# A helical minibinder for a tick oxidoreductase domain

This site poses the problem of covering nonpolar side chains and exposed backbone while accommodating the charged and polar groups around them. It belongs to an oxidoreductase FAD/NAD(P)-binding domain-containing protein from ticks (Ixodoidea). All structures and binding outcomes here were computed, and none was measured.

Target sequence: MPPDGVPAIMVGPGTGCAPFCGIIQDRAQRGINRNLLFFGCRSAKNDFFFEKEWTQLGANGLLDLVTAFSRDQDHKIYVQHQIAEHEDKVWQLLCDGGVLYIAGNAKDMVPSVRDAFKAVVKKSGSLTDENAEELLKNLEKSRRLQIEAWY

Starting binder, 70 residues: GLFASFSSSDKVKYLNLMMEVMAGLVERGLEPTARNVTAVAEEVARELGIELSRYLPELLEWFRRRRERQ

The two are predicted to dock like this:
């Protein structure tokens, strides 16, 4: 559970969103904003698990929800693409002491999402690729990047 | 500012320091005064094994600019 003043940047496509539901609900009930969720699924109609709840939280300014629906158009859109589209917001939250949370598939999704965050810090931090990797490793060591992955 | 003139290695050390100091202030509910920033930065720099004096001027300026925007 992130401390109340700490921004939470959460990436949980599909069932990967499960660890974040409690965090989002608890913080929202206490009026704590600065919750950014990247959620992905195949179809908004069939696979958007918490659509009503999250849409309501977004309307109340308590959740910044970014979605990636991989099969609702003629090309696949995944959460890593949406992270790239929101790089300025991600960087701002990190500089405000935020924590990155990634939950989901260890084989494909986690490496892709981690690479997207590396690209954010590389560009916004004016770092080399090697130093961007070093920053991510430091964040992980200090628990400012947390990964819950399964195979 | 001073950040632009840092080497690539100093940039990553500075950013790591700044992010950890910000997190520490937020977690403790401390206002980002020069005194509080310096105190937390001393702790973080010791943990990270970096020379605080190299980065402290830019760190204090970053927090000063942030306070003025709020």
């Amino acid at each position: 559970m992130p401390p109340d003043g700490v921004p939470a940047i959460m990436v949980g496509p599909g069932t990967g969103c499960a660890p974040f539901c409690g965090i989002i609900q608890d913080r929202a009930q206490r009026g704590i904003n600065r919750n950014l969720l990247f959620f992905g699924c195949r179809s908004a109609k069939n696979d958007f698990f918490f659509e009503k709840e999250w849409t309501q939280l977004g309307a109340n300014g308590l959740l910044d929800l970014v979605t990636a629906f991989s099969r609702d158009q003629d090309h696949k859109i995944y959460v890593q693409h949406q992270i790239a589209e929101h790089e300025d917001k991600v960087w701002q939250l990190l500089c405000d002491g935020g924590v990155l949370y990634i939950a989901g598939n260890a084989k494909d999704m986690v490496p892709s999402v981690r690479d997207a965050f590396k690209a954010v810090v590389k560009k916004s931090g004016s770092l080399t690729d090697e130093n961007a990797e070093e920053l991510l490793k430091n964040l992980e060591k200090s628990r400012r990047l947390q990964i819950e992955a399964w195979y | 500012g001073l950040f632009a003139s840092f080497s690539s290695s100093d940039k990553v050390k500075y950013l790591n320091l700044m992010m950890e100091v910000m997190a520490g202030l937020v977690e403790r509910g401390l206002e980002p005064t020069a005194r509080n920033v310096t105190a937390v930065a001393e702790e973080v720099a010791r943990e990270l094994g970096i020379e605080l004096s190299r980065y402290l001027p830019e760190l204090l300026e970053w927090f000063r600019r942030r306070r003025e925007r709020q």

Each step mutated the current lead, initially the starting binder, and was compared with it.

## 1. N16K, V26A

With N16K and V26A in the binder's first helix, computed binding went down sharply. N16 had rested against target N138, and V26 against target G5 and V6. No reliable pose emerged, so a long charged lysine and a smaller nonpolar surface were both possible causes.

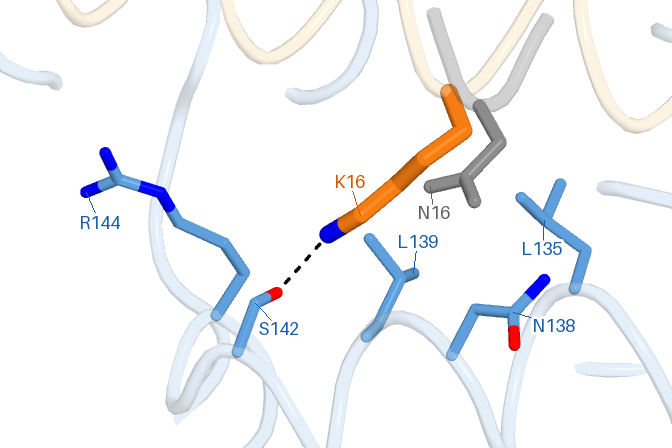
N16K near target L135, N138 and R144, with the old side chain gray, the new one orange and target residues blue. These views use one predicted model apiece and draw its polar contacts as dashes; a bond that most other predictions lack is treated as absent in the text.

## 2. S8T, R66K

S8T and R66K were predicted to weaken binding. In helix 1, threonine packed against target T128, which serine had only grazed. In helix 3, lysine kept the salt bridge to target D96 and dropped arginine's close approach to the like-charged target R34. These contacts did not explain the loss.

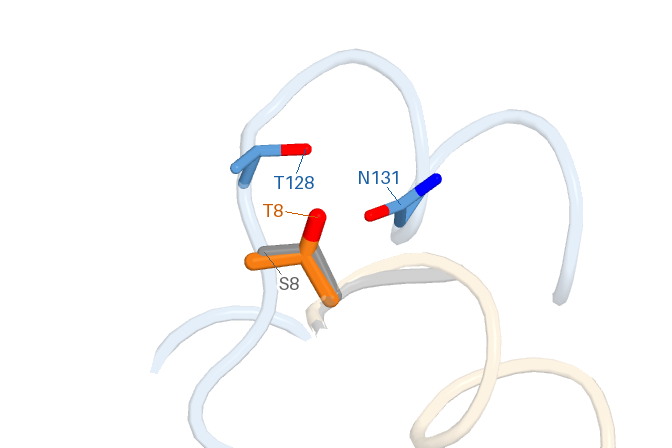
S8T beside target T128 and N131.

## 3. M22K, A23N

Predicted binding was weaker with M22K and A23N, midway along helix 1. Lysine lay on target D96 and G97 as methionine had. Asparagine kept alanine's contact with target R144 and added a hydrogen bond to the target's G97 backbone, while binder E20 lost its bond to target S142. Shedding water from the new polar groups may have cost more than they returned.

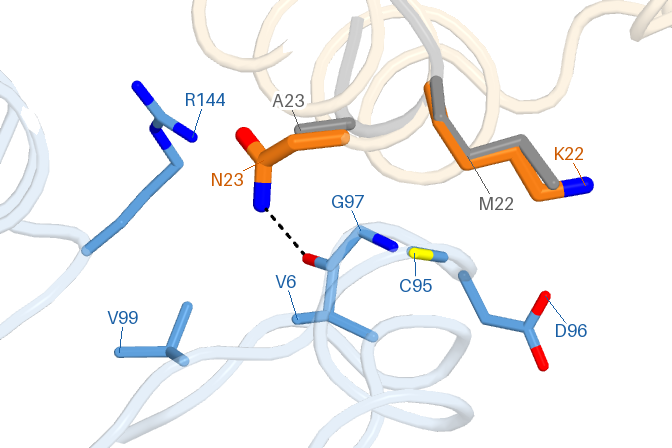
M22K and A23N near target D96, G97 and R144.

## 4. M22Y, G24Y, E27D

M22Y, G24Y and E27D greatly reduced predicted binding. The pose shifted, with Y22 reaching target G5 and V6 instead of D96 and G97. The shorter D27 lost glutamate's contact with target P3 and salt bridge to target R144, and binder M19 left target W91. Position 24 made no lasting contact either way, making the other mutations likelier causes.

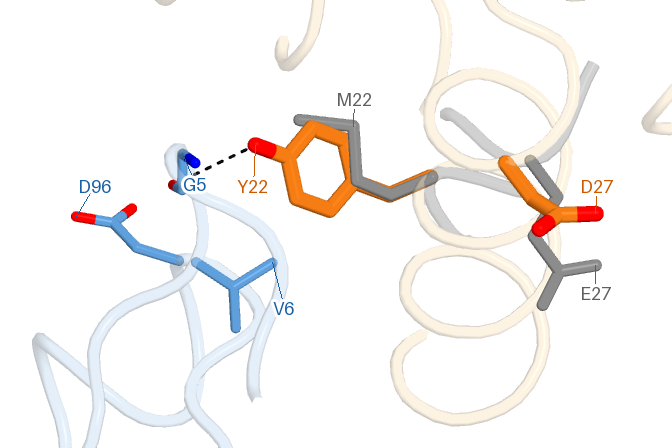
M22Y and E27D with target G5, V6 and D96, the old binder overlaid on the new pose.

## 5. S8E, N16S, E20Y

The combination of S8E, N16S and E20Y was predicted to weaken binding severely. S8 had skimmed the target near T128, N16 had touched target N138, and E20 had hydrogen-bonded to target S142. Without a dependable pose, their effects could not be separated.

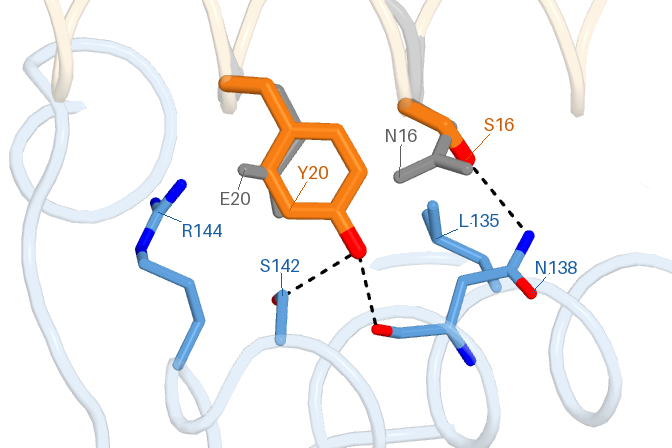
E20Y and N16S near target N138, S142 and R144.

## 6. S8H, M22W

After S8H and M22W, computed binding went far down. Both put rings where the binder lay close to the target, near target T128 and against target D96 and G97, respectively. Crowding was plausible, but the placement was too uncertain to show it.

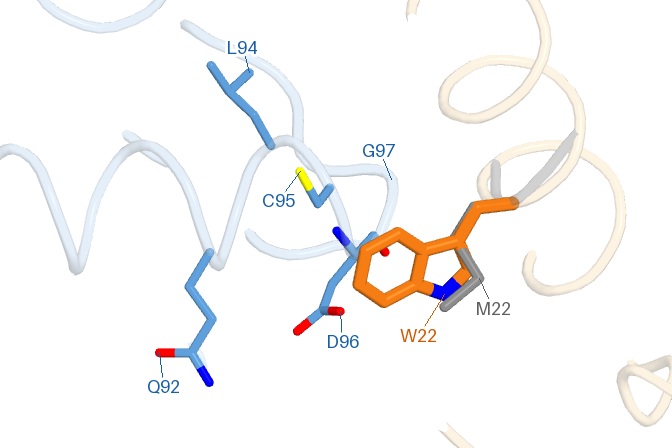
M22W near target C95, D96 and G97, overlaid on the earlier design's pose.

## 7. K11R, V12A, E20L

K11R, V12A and E20L improved predicted binding, and this variant became the current lead. Arginine hydrogen-bonded to the backbone of target S126, which lysine had hardly reached. Valine had touched target N131, E134 and L135, whereas alanine sat on L127 and N131. Leucine traded glutamate's bond to target S142 for packing on target R144.

Binder S8 also gained hydrogen bonds to target T128, and the backbone of binder S9 bonded to target N131. The smaller residue at position 12 may have let this end of helix 1 settle closer, though no mutation was tested alone.

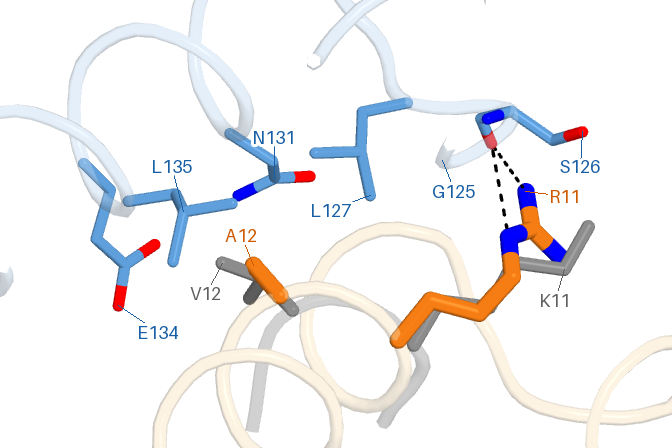
V12A and K11R near target S126, L127 and N131.

## 8. A12R, K13F

A12R with K13F made predicted binding much weaker. A12 had nestled against target L127 and N131, while K13 had no persistent partner. No trustworthy pose was obtained, but arginine may have been too large for alanine's space.

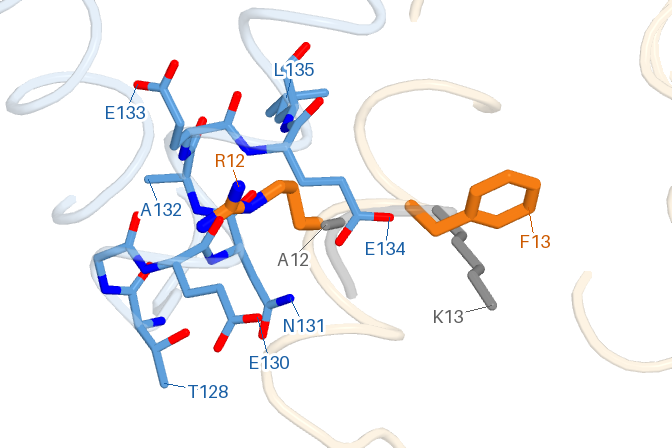
A12R and K13F near target N131, E134 and L135, overlaid on the earlier design's pose.

## 9. S9K, N16S, V26T

S9K, N16S and V26T left predicted binding about unchanged and were not kept. Position 9 bonded to target N131 through its backbone, which lysine preserved. Serine hydrogen-bonded to target N138, where asparagine had packed on target L135, and threonine covered target G5 and V6 like the similarly shaped valine. Binder M19 gained target L135 and L139, but other packing was lost, including binder W62 on target C95.

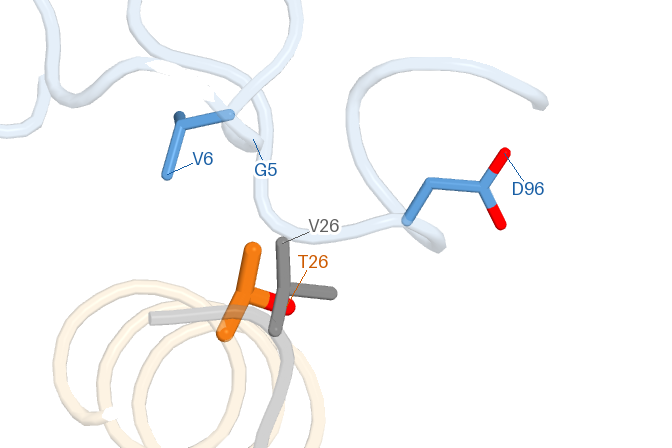
V26T beside target G5, V6 and D96.

## 10. F3V, R11H, M18D

Computed binding went down steeply with F3V, R11H and M18D. F3, in the binder's opening loop, had touched target G125, R11 had bonded to target S126, and M18 had covered target C95. Burying aspartate in place of methionine would be costly, and histidine lacks arginine's reach, but no credible pose was available to check either idea.

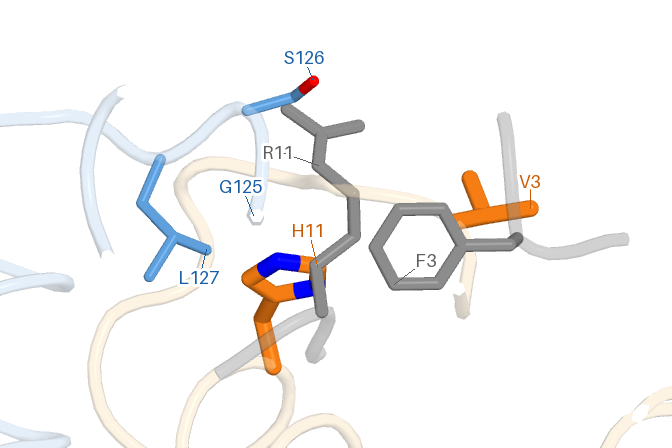
R11H and F3V near target G125, S126 and L127, overlaid on the earlier design's pose.

## 11. N16S, A23Y

Predicted binding was stronger with N16S and A23Y, and both were carried into the current lead. Alanine had only brushed target G97 and R144, whereas tyrosine spread across these and target P3, V6 and V99, a largely nonpolar patch suited to a ring. Serine again exchanged packing on target L135 for a hydrogen bond to target N138. Binder M19 reached target L135 and L139, and binder K13 formed a salt bridge with target E134.

Because N16S had been part of a neutral set in step 9, tyrosine was probably the main contributor.

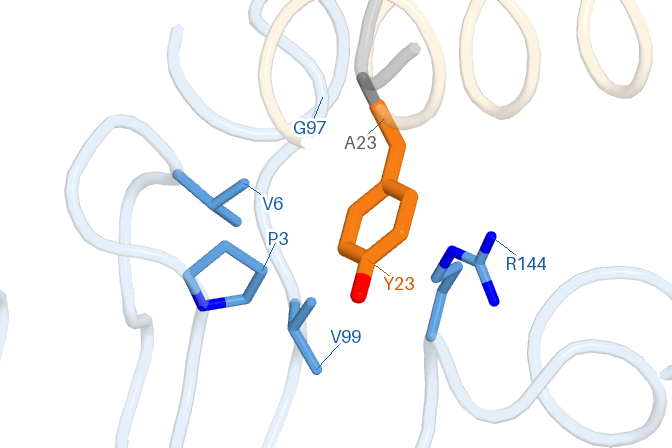
A23Y among target P3, V6, G97, V99 and R144.

## 12. F3Y, S9K, R66K

Predicted binding was essentially unchanged by F3Y, S9K and R66K, so the current lead stayed. Tyrosine hydrogen-bonded to the backbone of target G125, which phenylalanine had been only skimming. K9 and K66 preserved the links to target N131 and D96. Binder R11 no longer packed on target S126 and binder K13 lost its salt bridge, perhaps offsetting the gain.

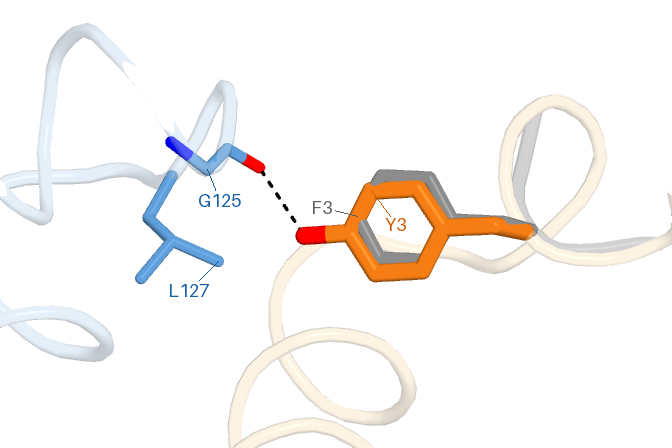
F3Y beside target G125 and L127.

## 13. S9K, V26T

With S9K and V26T, computed binding held about level, and neither was adopted. The backbone bond to target N131 and the packing on target G5 and V6 persisted. Together with step 9, this suggested that both positions tolerated these replacements.

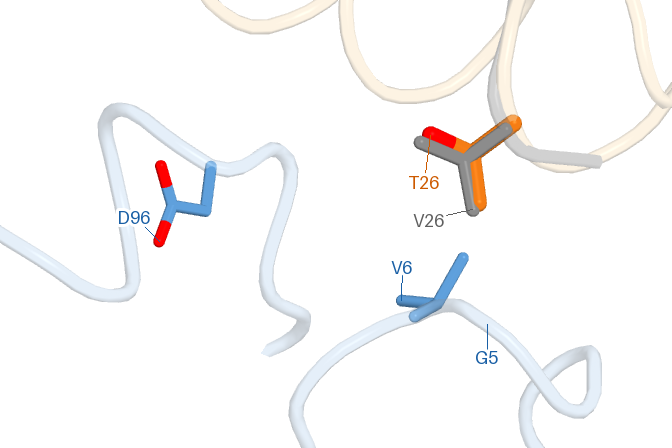
V26T against target G5 and V6, near D96.

## 14. S16T, E27L

S16T and E27L were predicted to weaken binding greatly. S16 had bonded to target N138, and E27 had lain on target P3. Threonine adds a branch that helices disfavor, and leucine removes a charge, but the pose was too uncertain to implicate either.

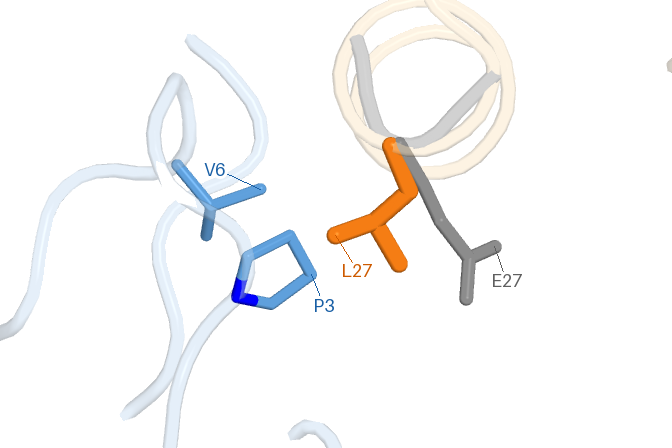
E27L near target P3 and V6, overlaid on the earlier design's pose.

## 15. M19A, E27D

Predicted binding was far weaker with M19A and E27D. Methionine had filled the hydrophobic patch of target W91, L94, C95, L135 and L139, and glutamate had touched target P3. The binder moved elsewhere, with A19 on target A18 and F50 and D27 just brushing target T15. Losing a nonpolar anchor was a likely cause, although E27D had also accompanied the loss in step 4.

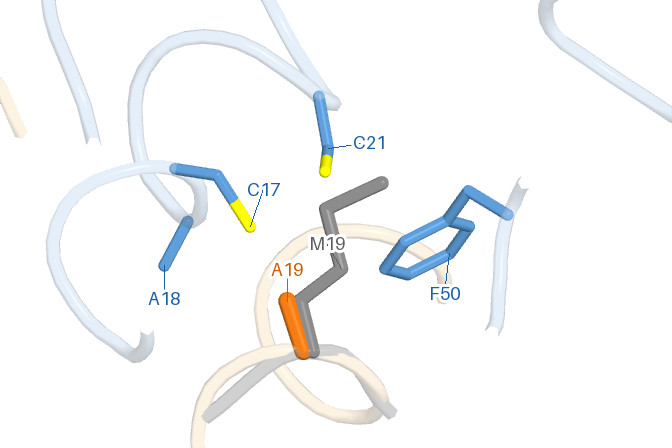
M19A near target A18 and F50, the old binder overlaid on the new pose.

## 16. S9K, A41G, W62Y

S9K, A41G and W62Y made little difference to computed binding and were set aside. K9 kept the backbone bond to target N131, and position 41 in helix 2 had no consistent target contact with either residue. In helix 3, tyrosine only grazed target C95, where tryptophan had packed, and binder K13 lost its salt bridge. Those contacts appeared to be secondary.

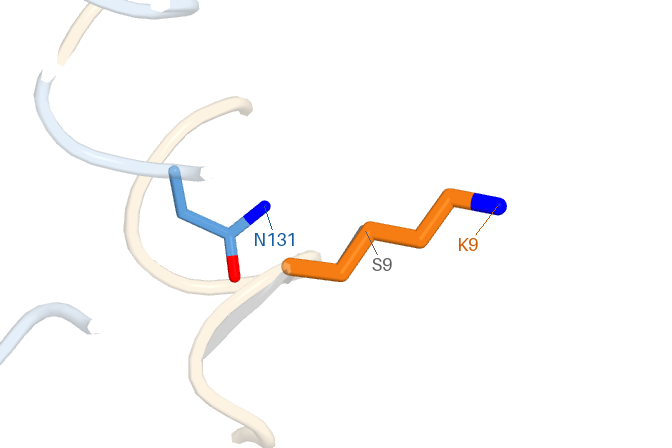
S9K beside target N131.

## What the predictions favor

The best design came from step 11 and carried K11R, V12A, N16S, E20L and A23Y. Its predicted binding was far stronger than the starting binder's, with a confidently modelled interface.

Final sequence: GLFASFSSSDRAKYLSLMMLVMYGLVERGLEPTARNVTAVAEEVARELGIELSRYLPELLEWFRRRRERQ

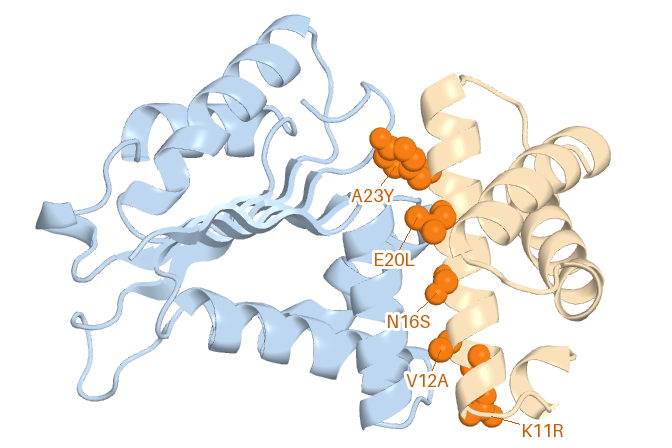
The final complex, with the target pale blue, the binder pale orange and side chains that differ from the start as orange spheres.

The predictions favored a nonpolar center on helix 1. Binder L15, M18 and M19 covered the target surface around W91, C95 and L135, and binder M22 lay on target D96 and G97. Further along, an aromatic at binder position 23 spanned target V6, V99 and R144, flanked by leucine at 20, valine or threonine at 26, and glutamate at 27.

Toward the helix's start, the favored pattern was small side chains at binder positions 8, 12 and 16, facing target T128, N131 and N138, with arginine at 11 reaching the target's S126 backbone. At the edges, binder E47 bonded to target K141 and S142, and either arginine or lysine at binder position 66 paired with target D96.

The predictions argued against enlarging binder positions 8 and 12, placing lysine or threonine at 16, charge at 18, charge or rings at 22, shrinking M19 and replacing E27. Each caution came from combined mutations, so it applied less certainly to any single change.